Biochemist: The target is the bacterial urease accessory protein UreE: MININERTWPTKKPAASLTLPFESRQKSRLRVMLDNGEEAGLFLPRGTLLRGGDCLLAEDGRVILVKAAAESTSTAYSSDPLLLMKACYHLGNRHIPVQIGENFVRYQHDHVLNDMIAAFGLKVKHELAPFEPESGAYHSHNHGGHHQSHSHDH

The starting nanobody is: QVQLVESGGGLVQPGGSLRLSCAASGFTFYSSAMNWVRQPPGKGLEWVSGIRQDGDDKTYADSVEGRFTIIRDNDKKMVYLQMTSLKTEDTAVYYCAKDYWANYDLDTDEYKPSSEGQGTQVTVSS

Folding the sequences together gives this model.
């Protein structure tokens, strides 16, 4: 099992690839399988977020291409920017990670969220797609408040 | 729809300088890695340089490192390639590319573009 300790900049073609879903691409320590079947250990600096197209340097000198795995997502489409903004607002208010596109908003598949978003007038499609949500650096005190902790009591 | 419009190419002597520009539209620019690729006469596409979404991480092919600088401007949705110390080997059509490595197929050694611009011709002749 090889160790992978850092991101790198590709100066040549990657020698292998690693396909991971969003939740795994957020982890700094993780046992993974390269796409060729080799086992590897990720030991990255804390807070590292891997995106599709990023490269990693393995301890054996190989460059490893990161790919974003297709995952179960819901994509809400609209040509009306106000509907997309409304969807982003309500999903963000529920702390849902959101990928924002020119004419779509994508989130992890959820029937309840789908019904809410469709009621705003967006067309919602359940699809397998790469998921790369917005990075959430947010300085609001509301996250840690008692008022927000009730969302998981359902 | 993704659109990438390259400009700034031209004819220069060896040792000269050029600045290429790429205007981008039709996608979430700030969330995409941007790249320059080139096609020398009679050859396939060759990756030249890349820049991550936040602009802090830049990468270069060995053949251009130290001579080329990639720059992005997220507010204007622009990517630039500042080229210096140009060589005849740099003669090619240069293309701007969205998420090059994310769309690269390791098994076939092929990049599958989300759109194709016309490119901009750079000719370095002695």
């Amino acid at each position: 099992m090889i160790n992978i300790n850092e991101r790198t900049w590709p100066t040549k073609k990657p020698a292998a690839s690693l396909t991971l879903p969003f939740e795994s691409r957020q982890k700094s320590r993780l046992r993974v399988m390269l796409d060729n079947g080799e086992e590897a250990g990720l030991f990255l600096p804390r807070g590292t977020l891997l995106r599709g197209g990023d490269c990693l340097l393995a301890e054996d000198g190989r460059v490893i291409l990161v790919k974003a795995a297709a995952e179960s997502t819901s994509t809400a489409y609209s040509s009306d920017p106000l509907l997309l903004m409304k969807a982003c607002y309500h999903l963000g208010n529920r702390h849902i990670p959101v990928q924002i596109g020119e004419n779509f908003v994508r989130y992890q598949h959820d029937h309840v969220l789908n019904d809410m978003i469709a009621a705003f007038g967006l067309k919602v499609k359940h699809e397998l797609a790469p998921f790369e949500p917005e990075s959430g650096a947010y300085h609001s005190h509301n996250h840690g408040g008692h008022h927000q902790s009730h969302s998981h009591d359902h | 729809q993704v659109q990438l419009v390259e400009s700034g190419g031209g004819l220069v002597q060896p040792g000269g300088s050029l600045r290429l520009s790429c205007a981008a539209s039709g996608f979430t620019f700030y969330s995409s890695a941007m790249n320059w690729v080139r096609q020398p006469p009679g050859k396939g596409l060759e990756w030249v340089s890349g820049i991550r979404q936040d602009g802090d991480d830049k990468t270069y092919a060995d053949s251009v490192e130290g001579r080329f600088t990639i720059i992005r401007d997220n507010d204007k949705k622009m990517v630039y390639l500042q080229m210096t110390s140009l060589k005849t080997e740099d003669t090619a059509v240069y293309y701007c590319a969205k998420d090059y490595w994310a769309n690269y197929d390791l098994d076939t050694d092929e990049y599958k573009p989300s759109s194709e611009g016309q490119g901009t011709q750079v000719t370095v002749s002695s």

Structural biologist: Every effect comes from comparing predicted complexes, so structures and outcomes alike are computed, not measured.

Biochemist: Numbering each chain sequentially, what happens with asparagine in place of the binder's Ala33 and histidine in place of Thr59?

Structural biologist: The pair is predicted to boost binding and is carried forward. His59 keeps threonine's packing against target Trp9 and adds a hydrogen bond to it. Asn33 grazes target Trp9 and Asp54, where alanine has no lasting contact, and binder Leu106 gains packing against target Leu65. Either replacement could be responsible.

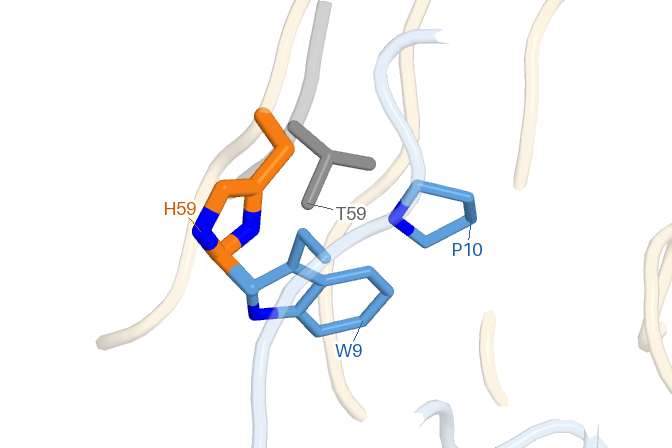
Histidine in place of Thr59, with the old side chain gray, the new one orange, and target Trp9 and Pro10 blue. Each close-up shows one of several predicted models, with close polar atoms joined by dashes; the discussion ignores those that don't recur across predictions.

Biochemist: What about asparagine in place of Asp56 and alanine in place of Pro113?

Structural biologist: Predicted binding is about the same, so neither is kept. Neither position holds a contact with the target before or after, although binder Leu106 loses its packing against target Leu65.

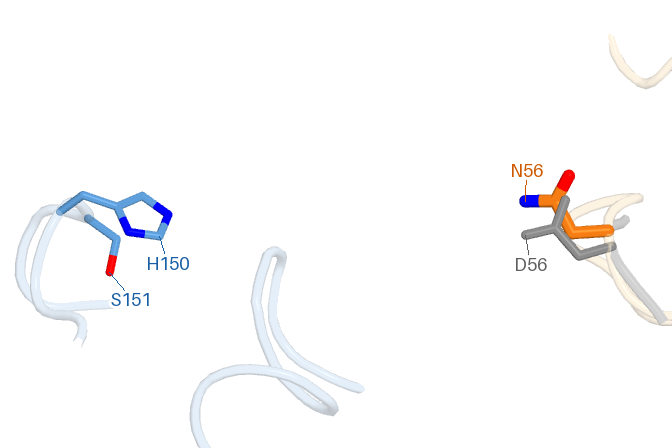
Asparagine in place of Asp56, with target His150 and Ser151.

Biochemist: And threonine in place of Arg52, with serine in place of Asp57?

Structural biologist: This leaves predicted binding essentially unchanged, and the best design so far stands. Thr52 still lies against target Trp9, but gives up arginine's salt bridge to target Asp54 along with its closeness to the positive target Arg7. Losing an attraction and a repulsion may roughly cancel. Position 57 trades packing against Trp9 for a hydrogen bond to it.

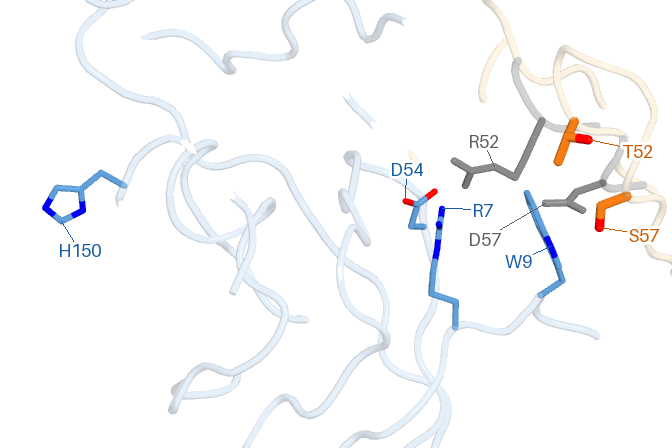
Threonine in place of Arg52 and serine in place of Asp57, with target Arg7, Trp9 and Asp54.

Biochemist: How does leucine in place of Asn33 fare, with threonine in place of His59?

Structural biologist: That candidate is predicted to diminish binding and is dropped. Leu33 rests against target Trp9, while Thr59 touches target Trp9 and Thr11 without histidine's hydrogen bond. Farther away, binder Thr28 and Tyr30 lose hydrogen bonds to the target's Ile100 backbone and Glu134, respectively, and binder Trp101 exchanges target Gly53 for Lys12. The cost may be spread across the interface.

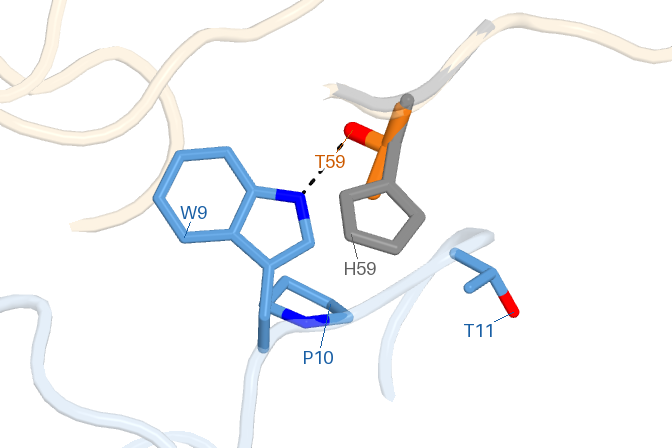
Threonine in place of His59, with the old binder laid onto the new pose and target Trp9, Pro10 and Thr11.

Biochemist: What about threonine in place of Arg52 with glutamate in place of Asp107?

Structural biologist: Together they are predicted to boost binding, giving a new best design so far. Thr52 again keeps target Trp9 while shedding both charge interactions. Position 107 has no stable contact either way, but binder Trp47 gains packing against target Thr11, and binder Tyr104 a backbone hydrogen bond to target Lys67. Binder Leu106 loses target Pro14 and Leu65. Since Thr52 brings no gain alongside Ser57, the credit stays with the pair.

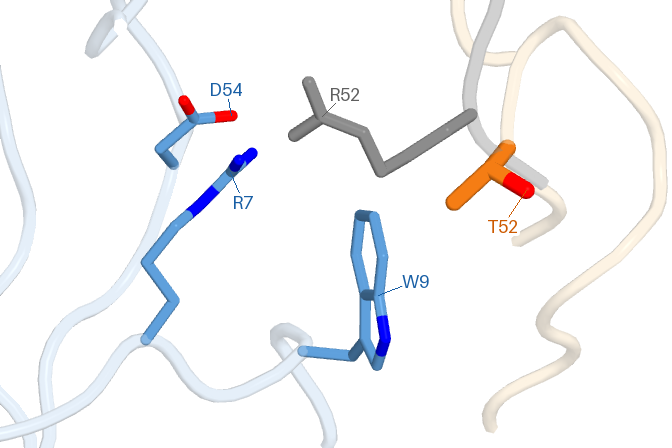
Threonine in place of Arg52, with target Arg7, Trp9 and Asp54.

Biochemist: From there, what does phenylalanine in place of Thr28 do, with serine in place of Asp57?

Structural biologist: Binding is predicted to hold level, so both are left behind. Threonine only brushes target Ile100, Gly101 and Glu102, whereas the larger ring settles against the first two. Ser57 meets target Trp9 as aspartate does, and binder Tyr104 loses its hydrogen bond to target Lys67.

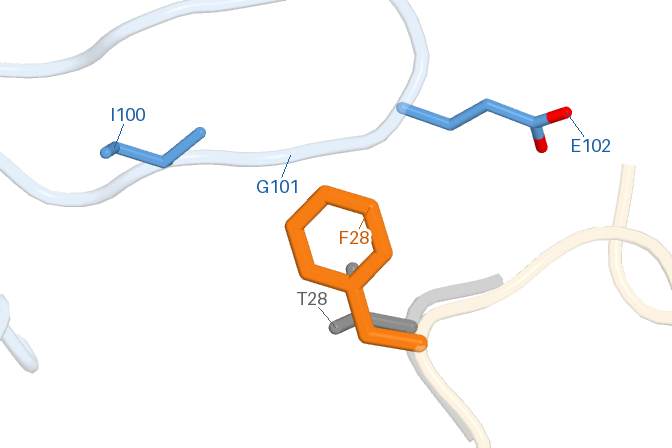
Phenylalanine in place of Thr28, with target Ile100, Gly101 and Glu102.

Biochemist: And histidine in place of Thr28, threonine in place of Asp57 and tyrosine in place of Trp101?

Structural biologist: These are predicted to diminish binding sharply and are discarded. No reliable placement of the binder emerges, so the new contacts cannot be read. Trp101 normally spans target Pro10, Pro14 and Gly53, and a smaller ring may cover them poorly, but the other replacements could also matter.

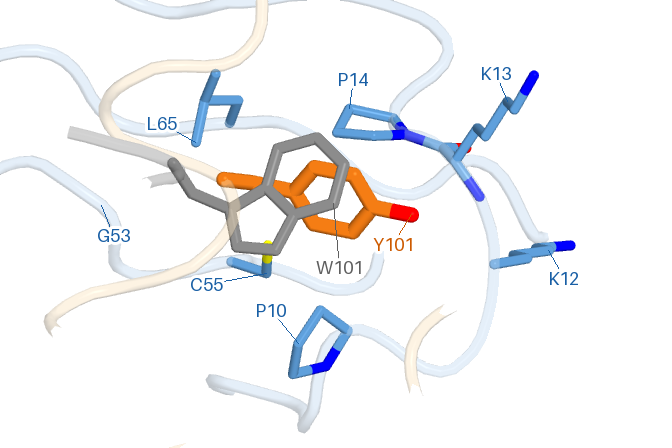
Tyrosine in place of Trp101, with target residues including Pro10, Pro14 and Gly53.

Biochemist: What about phenylalanine in place of Thr28, asparagine in place of Asp56 and alanine in place of Pro113?

Structural biologist: This combination is predicted to boost binding and becomes the best design so far. Phe28 turns glancing contacts with target Ile100, Gly101 and Glu102 into packing against all three, as suits a broad, nonpolar ring. Positions 56 and 113 still lack steady contacts, and binder Tyr104 loses its hydrogen bond to target Lys67. Each replacement also appears in an earlier neutral candidate, so the benefit seems to depend on context.

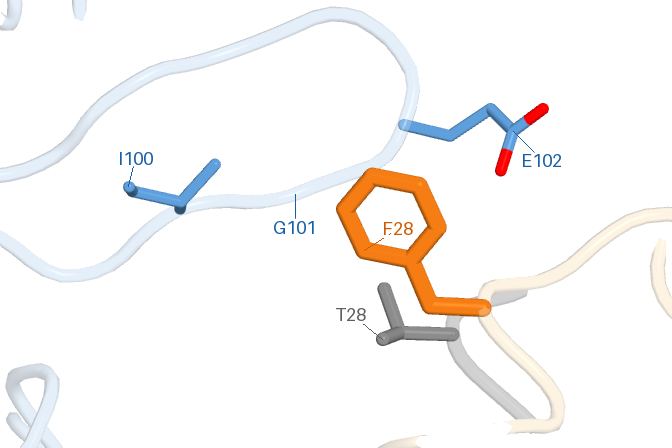
Phenylalanine in place of Thr28, with target Ile100, Gly101 and Glu102.

Biochemist: How about leucine in place of Asn56 and glutamine in place of Ala102?

Structural biologist: They are predicted to diminish binding, and neither stays. Alanine just reaches target Gly52 and Gly53, while glutamine presses against Gly52 and hydrogen-bonds to target Glu132. Binder Tyr104 regains its bond to target Lys67, and position 56 remains unengaged. These contacts do not explain the decline.

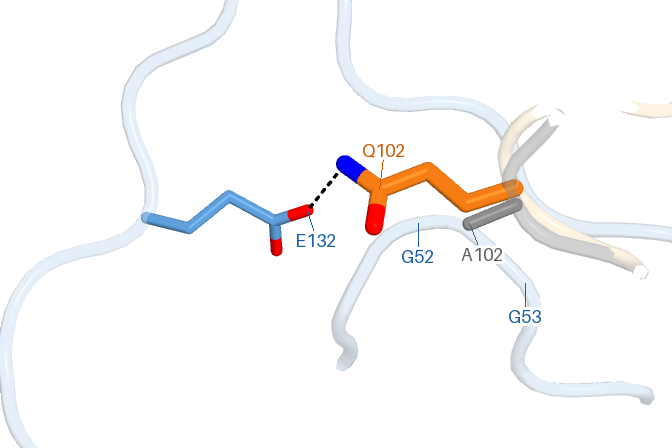
Glutamine in place of Ala102, with target Gly52, Gly53 and Glu132.

Biochemist: What follows from tyrosine in place of Ser31 and threonine in place of His59?

Structural biologist: Predicted binding diminishes greatly, so the candidate is set aside. Tyr31 gains packing against target Glu134 that serine lacks, and Thr59 touches target Trp9 as histidine does. Histidine's flat ring may suit the indole better, though the replacements are not separated here.

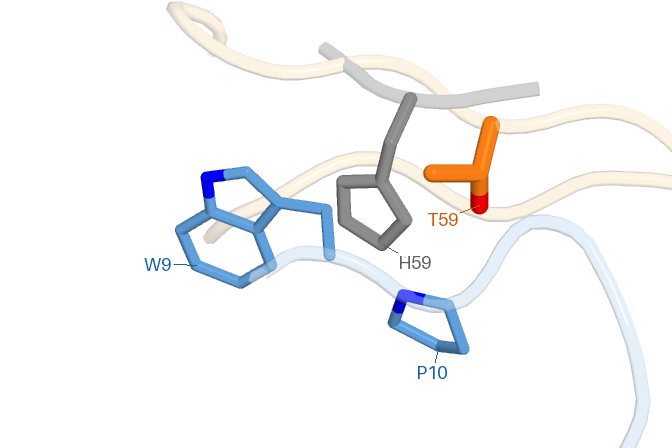
Threonine in place of His59, with target Trp9 and Pro10.

Biochemist: And leucine in place of Phe28 with threonine in place of His59?

Structural biologist: This pair is predicted to diminish binding markedly and is not kept. Leu28 only skims target Ile100, giving up the ring's wider coverage. Thr59 keeps packing against target Trp9, reaches Thr11, and adds hydrogen bonds to Trp9 and the Pro10 backbone. Those bonds apparently cannot offset what is lost.

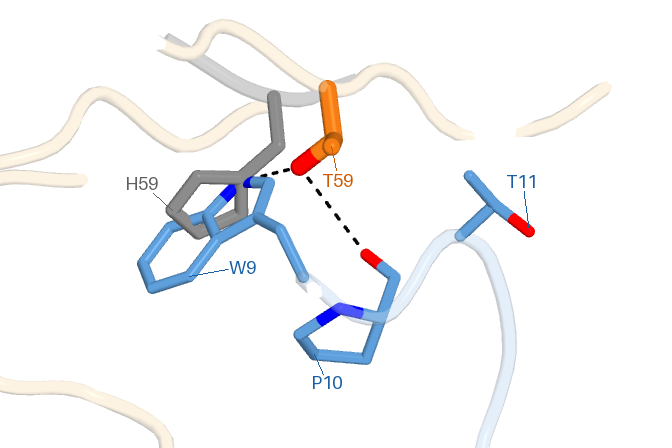
Threonine in place of His59, with target Trp9, Pro10 and Thr11.

Biochemist: What about histidine in place of Asn56 and methionine in place of Asp57?

Structural biologist: The prediction is diminished binding, so both are dropped. Met57 lies against target Trp9 like aspartate, and position 56 still has no regular partner. Elsewhere, binder Asp109 loses its salt bridge to target Lys13, which may contribute.

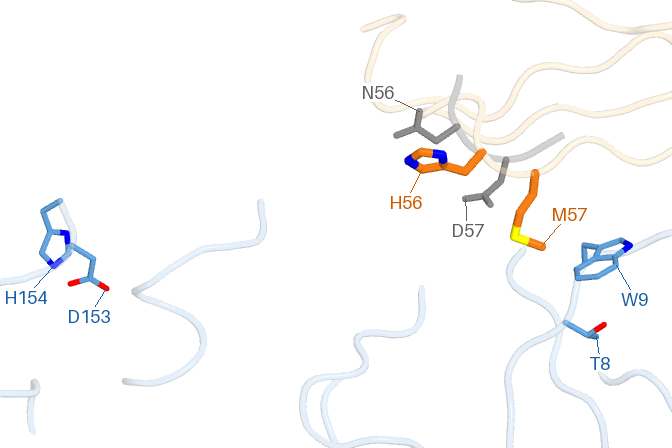
Methionine in place of Asp57 and histidine in place of Asn56, with target Thr8, Trp9, Asp153 and His154.

Biochemist: How do tyrosine in place of His59 and asparagine in place of Ala102 compare?

Structural biologist: They are predicted to diminish binding substantially and go no further. Tyr59 preserves packing against target Trp9, and Asn102 leans on target Gly52, where alanine lightly touches Gly52 and Gly53. The contacts offer no clear cause, although either site may tolerate extra bulk poorly.

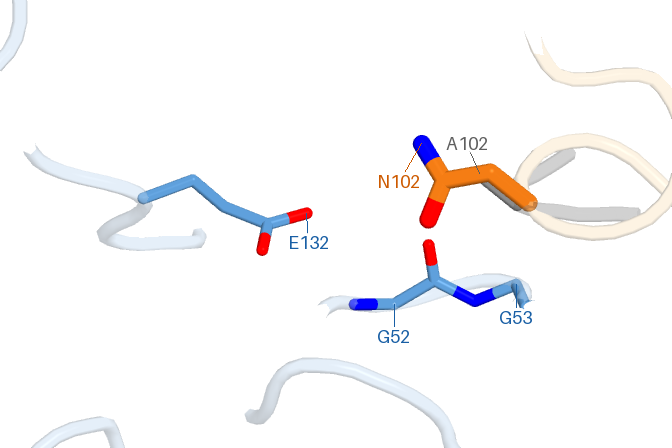
Asparagine in place of Ala102, with target Gly52, Gly53 and Glu132.

Biochemist: And proline in place of Asn56 with valine in place of Ala102?

Structural biologist: That is predicted to diminish binding severely, and the best design so far remains. The modelled complex is too uncertain to assign contacts. Proline could distort the binder's loop even at a position without target contacts, or branched valine could crowd the target glycines that alanine grazes.

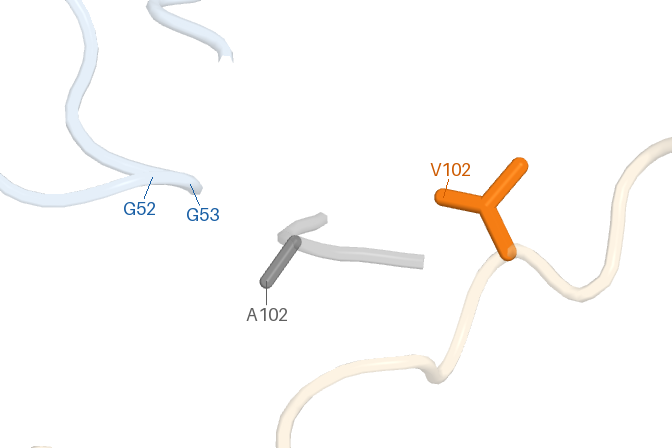
Valine in place of Ala102, laid onto the earlier design's pose, with target Gly52 and Gly53.

Biochemist: What happens with threonine in place of Phe28, alanine in place of Asn33 and proline in place of Ala113?

Structural biologist: Restoring these starting residues is predicted to diminish binding greatly, so they are not adopted. Position 28 loses its hold on target Ile100, Gly101 and Glu102, while positions 33 and 113 have no stable contacts either way. That points toward the ring, without excluding indirect effects from the other two.

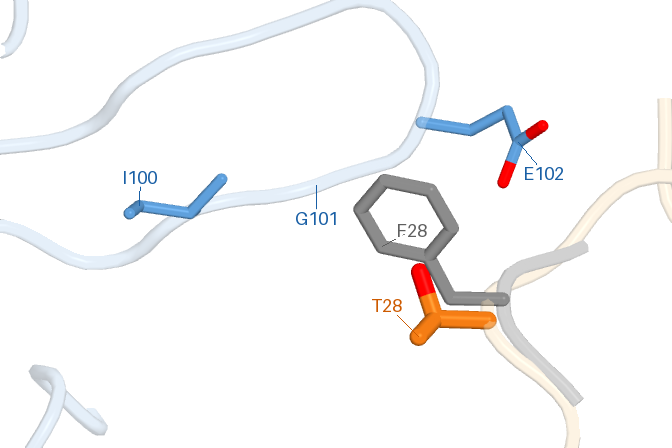
Threonine in place of Phe28, with target Ile100, Gly101 and Glu102.

Biochemist: How about glycine in place of the binder's Asp54 and arginine in place of Asp105?

Structural biologist: Binding is predicted to diminish, and neither is retained. Binder position 54 has no lasting contact in either form, Arg105 loses aspartate's faint touch on target Lys67, and binder Trp101 picks up target Lys13. A positive charge may be unwelcome near Lys67, or glycine may loosen its loop.

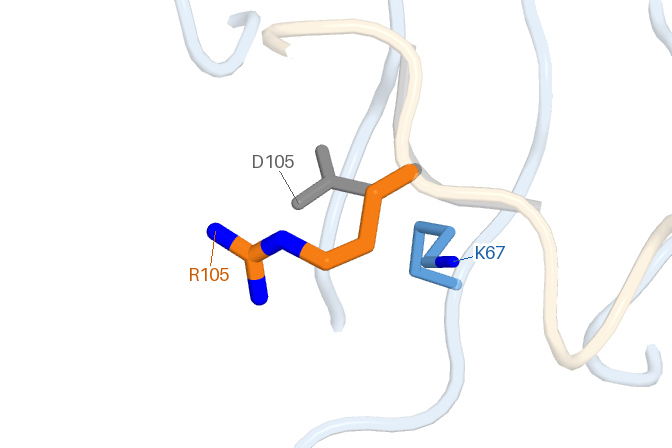
Arginine in place of Asp105, with target Lys67.

Biochemist: And leucine in place of Phe28, lysine in place of Tyr104 and leucine in place of Asp105?

Structural biologist: The trio is predicted to diminish binding steeply and is discarded. Leu28 retains only target Ile100, Lys104 loses tyrosine's packing against target Lys13, and position 105 brushes Lys13 instead of Lys67. The binder shifts, its Trp47 gaining target Trp9 and its Trp101 losing target Gly53. A more positive loop plausibly suits these lysines poorly, but the movement blurs the cause.

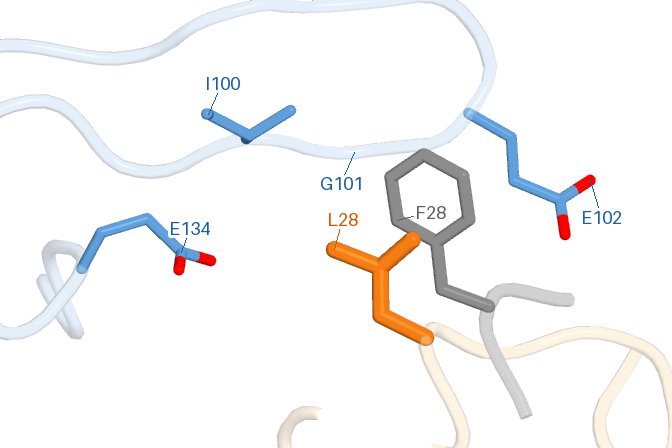
Leucine in place of Phe28, with target Ile100, Gly101, Glu102 and Glu134.

Biochemist: What about leucine in place of Phe28, threonine in place of His59 and tyrosine in place of Trp101?

Structural biologist: This candidate is predicted to diminish binding heavily and is dropped. It yields no dependable arrangement to inspect. The replaced rings normally meet separate target patches, around Ile100, Trp9 and Pro14, so several supports may weaken at once.

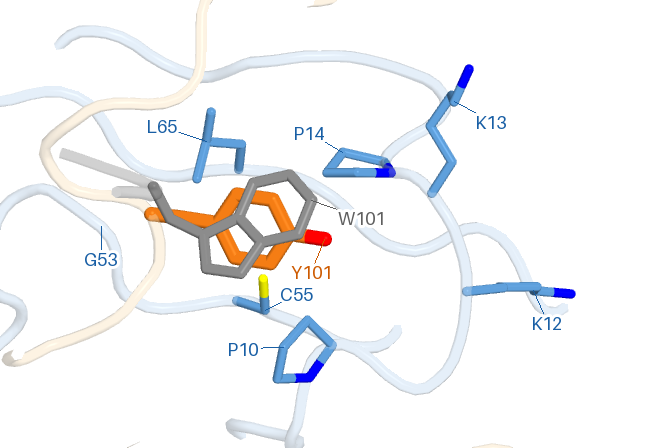
Tyrosine in place of Trp101, with target residues including Pro10, Pro14 and Gly53.

Biochemist: Which design is best overall?

Structural biologist: The one carrying Phe28, Asn33, Thr52, Asn56, His59, Glu107 and Ala113: QVQLVESGGGLVQPGGSLRLSCAASGFFFYSSNMNWVRQPPGKGLEWVSGITQDGNDKHYADSVEGRFTIIRDNDKKMVYLQMTSLKTEDTAVYYCAKDYWANYDLETDEYKASSEGQGTQVTVSS

It is predicted to bind far better than the starting nanobody, with moderate confidence in the modelled interface.

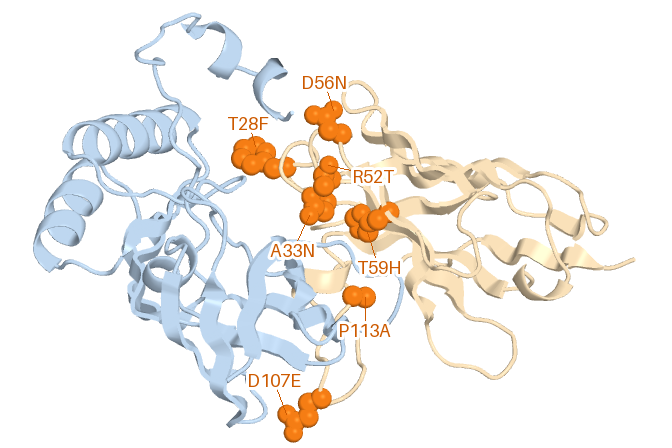
The whole final complex, with the target pale blue, the binder pale orange and side chains that differ from the start as orange spheres.

Biochemist: So what does this target want from a binder?

Structural biologist: The predictions favor close packing along the target's stretch from Trp9 to Ala16. Binder Thr52, Asp57 and His59 gather around Trp9. Large rings cover the target prolines, with binder Trp47 on Pro10 and Thr11, and binder Trp101 on Pro10, Pro14 and Gly53. The binder's nonpolar Leu106 lies against target Lys13, Pro14 and Ala16, and its Asp62 hydrogen-bonds to target Thr11. Target Lys13 also gets an aromatic neighbor in binder Tyr104 and a negative partner in binder Asp109.

They also favor phenylalanine at binder position 28, covering target Ile100 through Glu102, along with histidine at 59 and a small alanine at 102. They disfavor candidates with leucine at 28, threonine or tyrosine at 59, tyrosine at 101, larger residues at 102, or positive charges at 104 and 105. These preferences are inferred from combined replacements, and added contacts alone do not guarantee better predicted binding.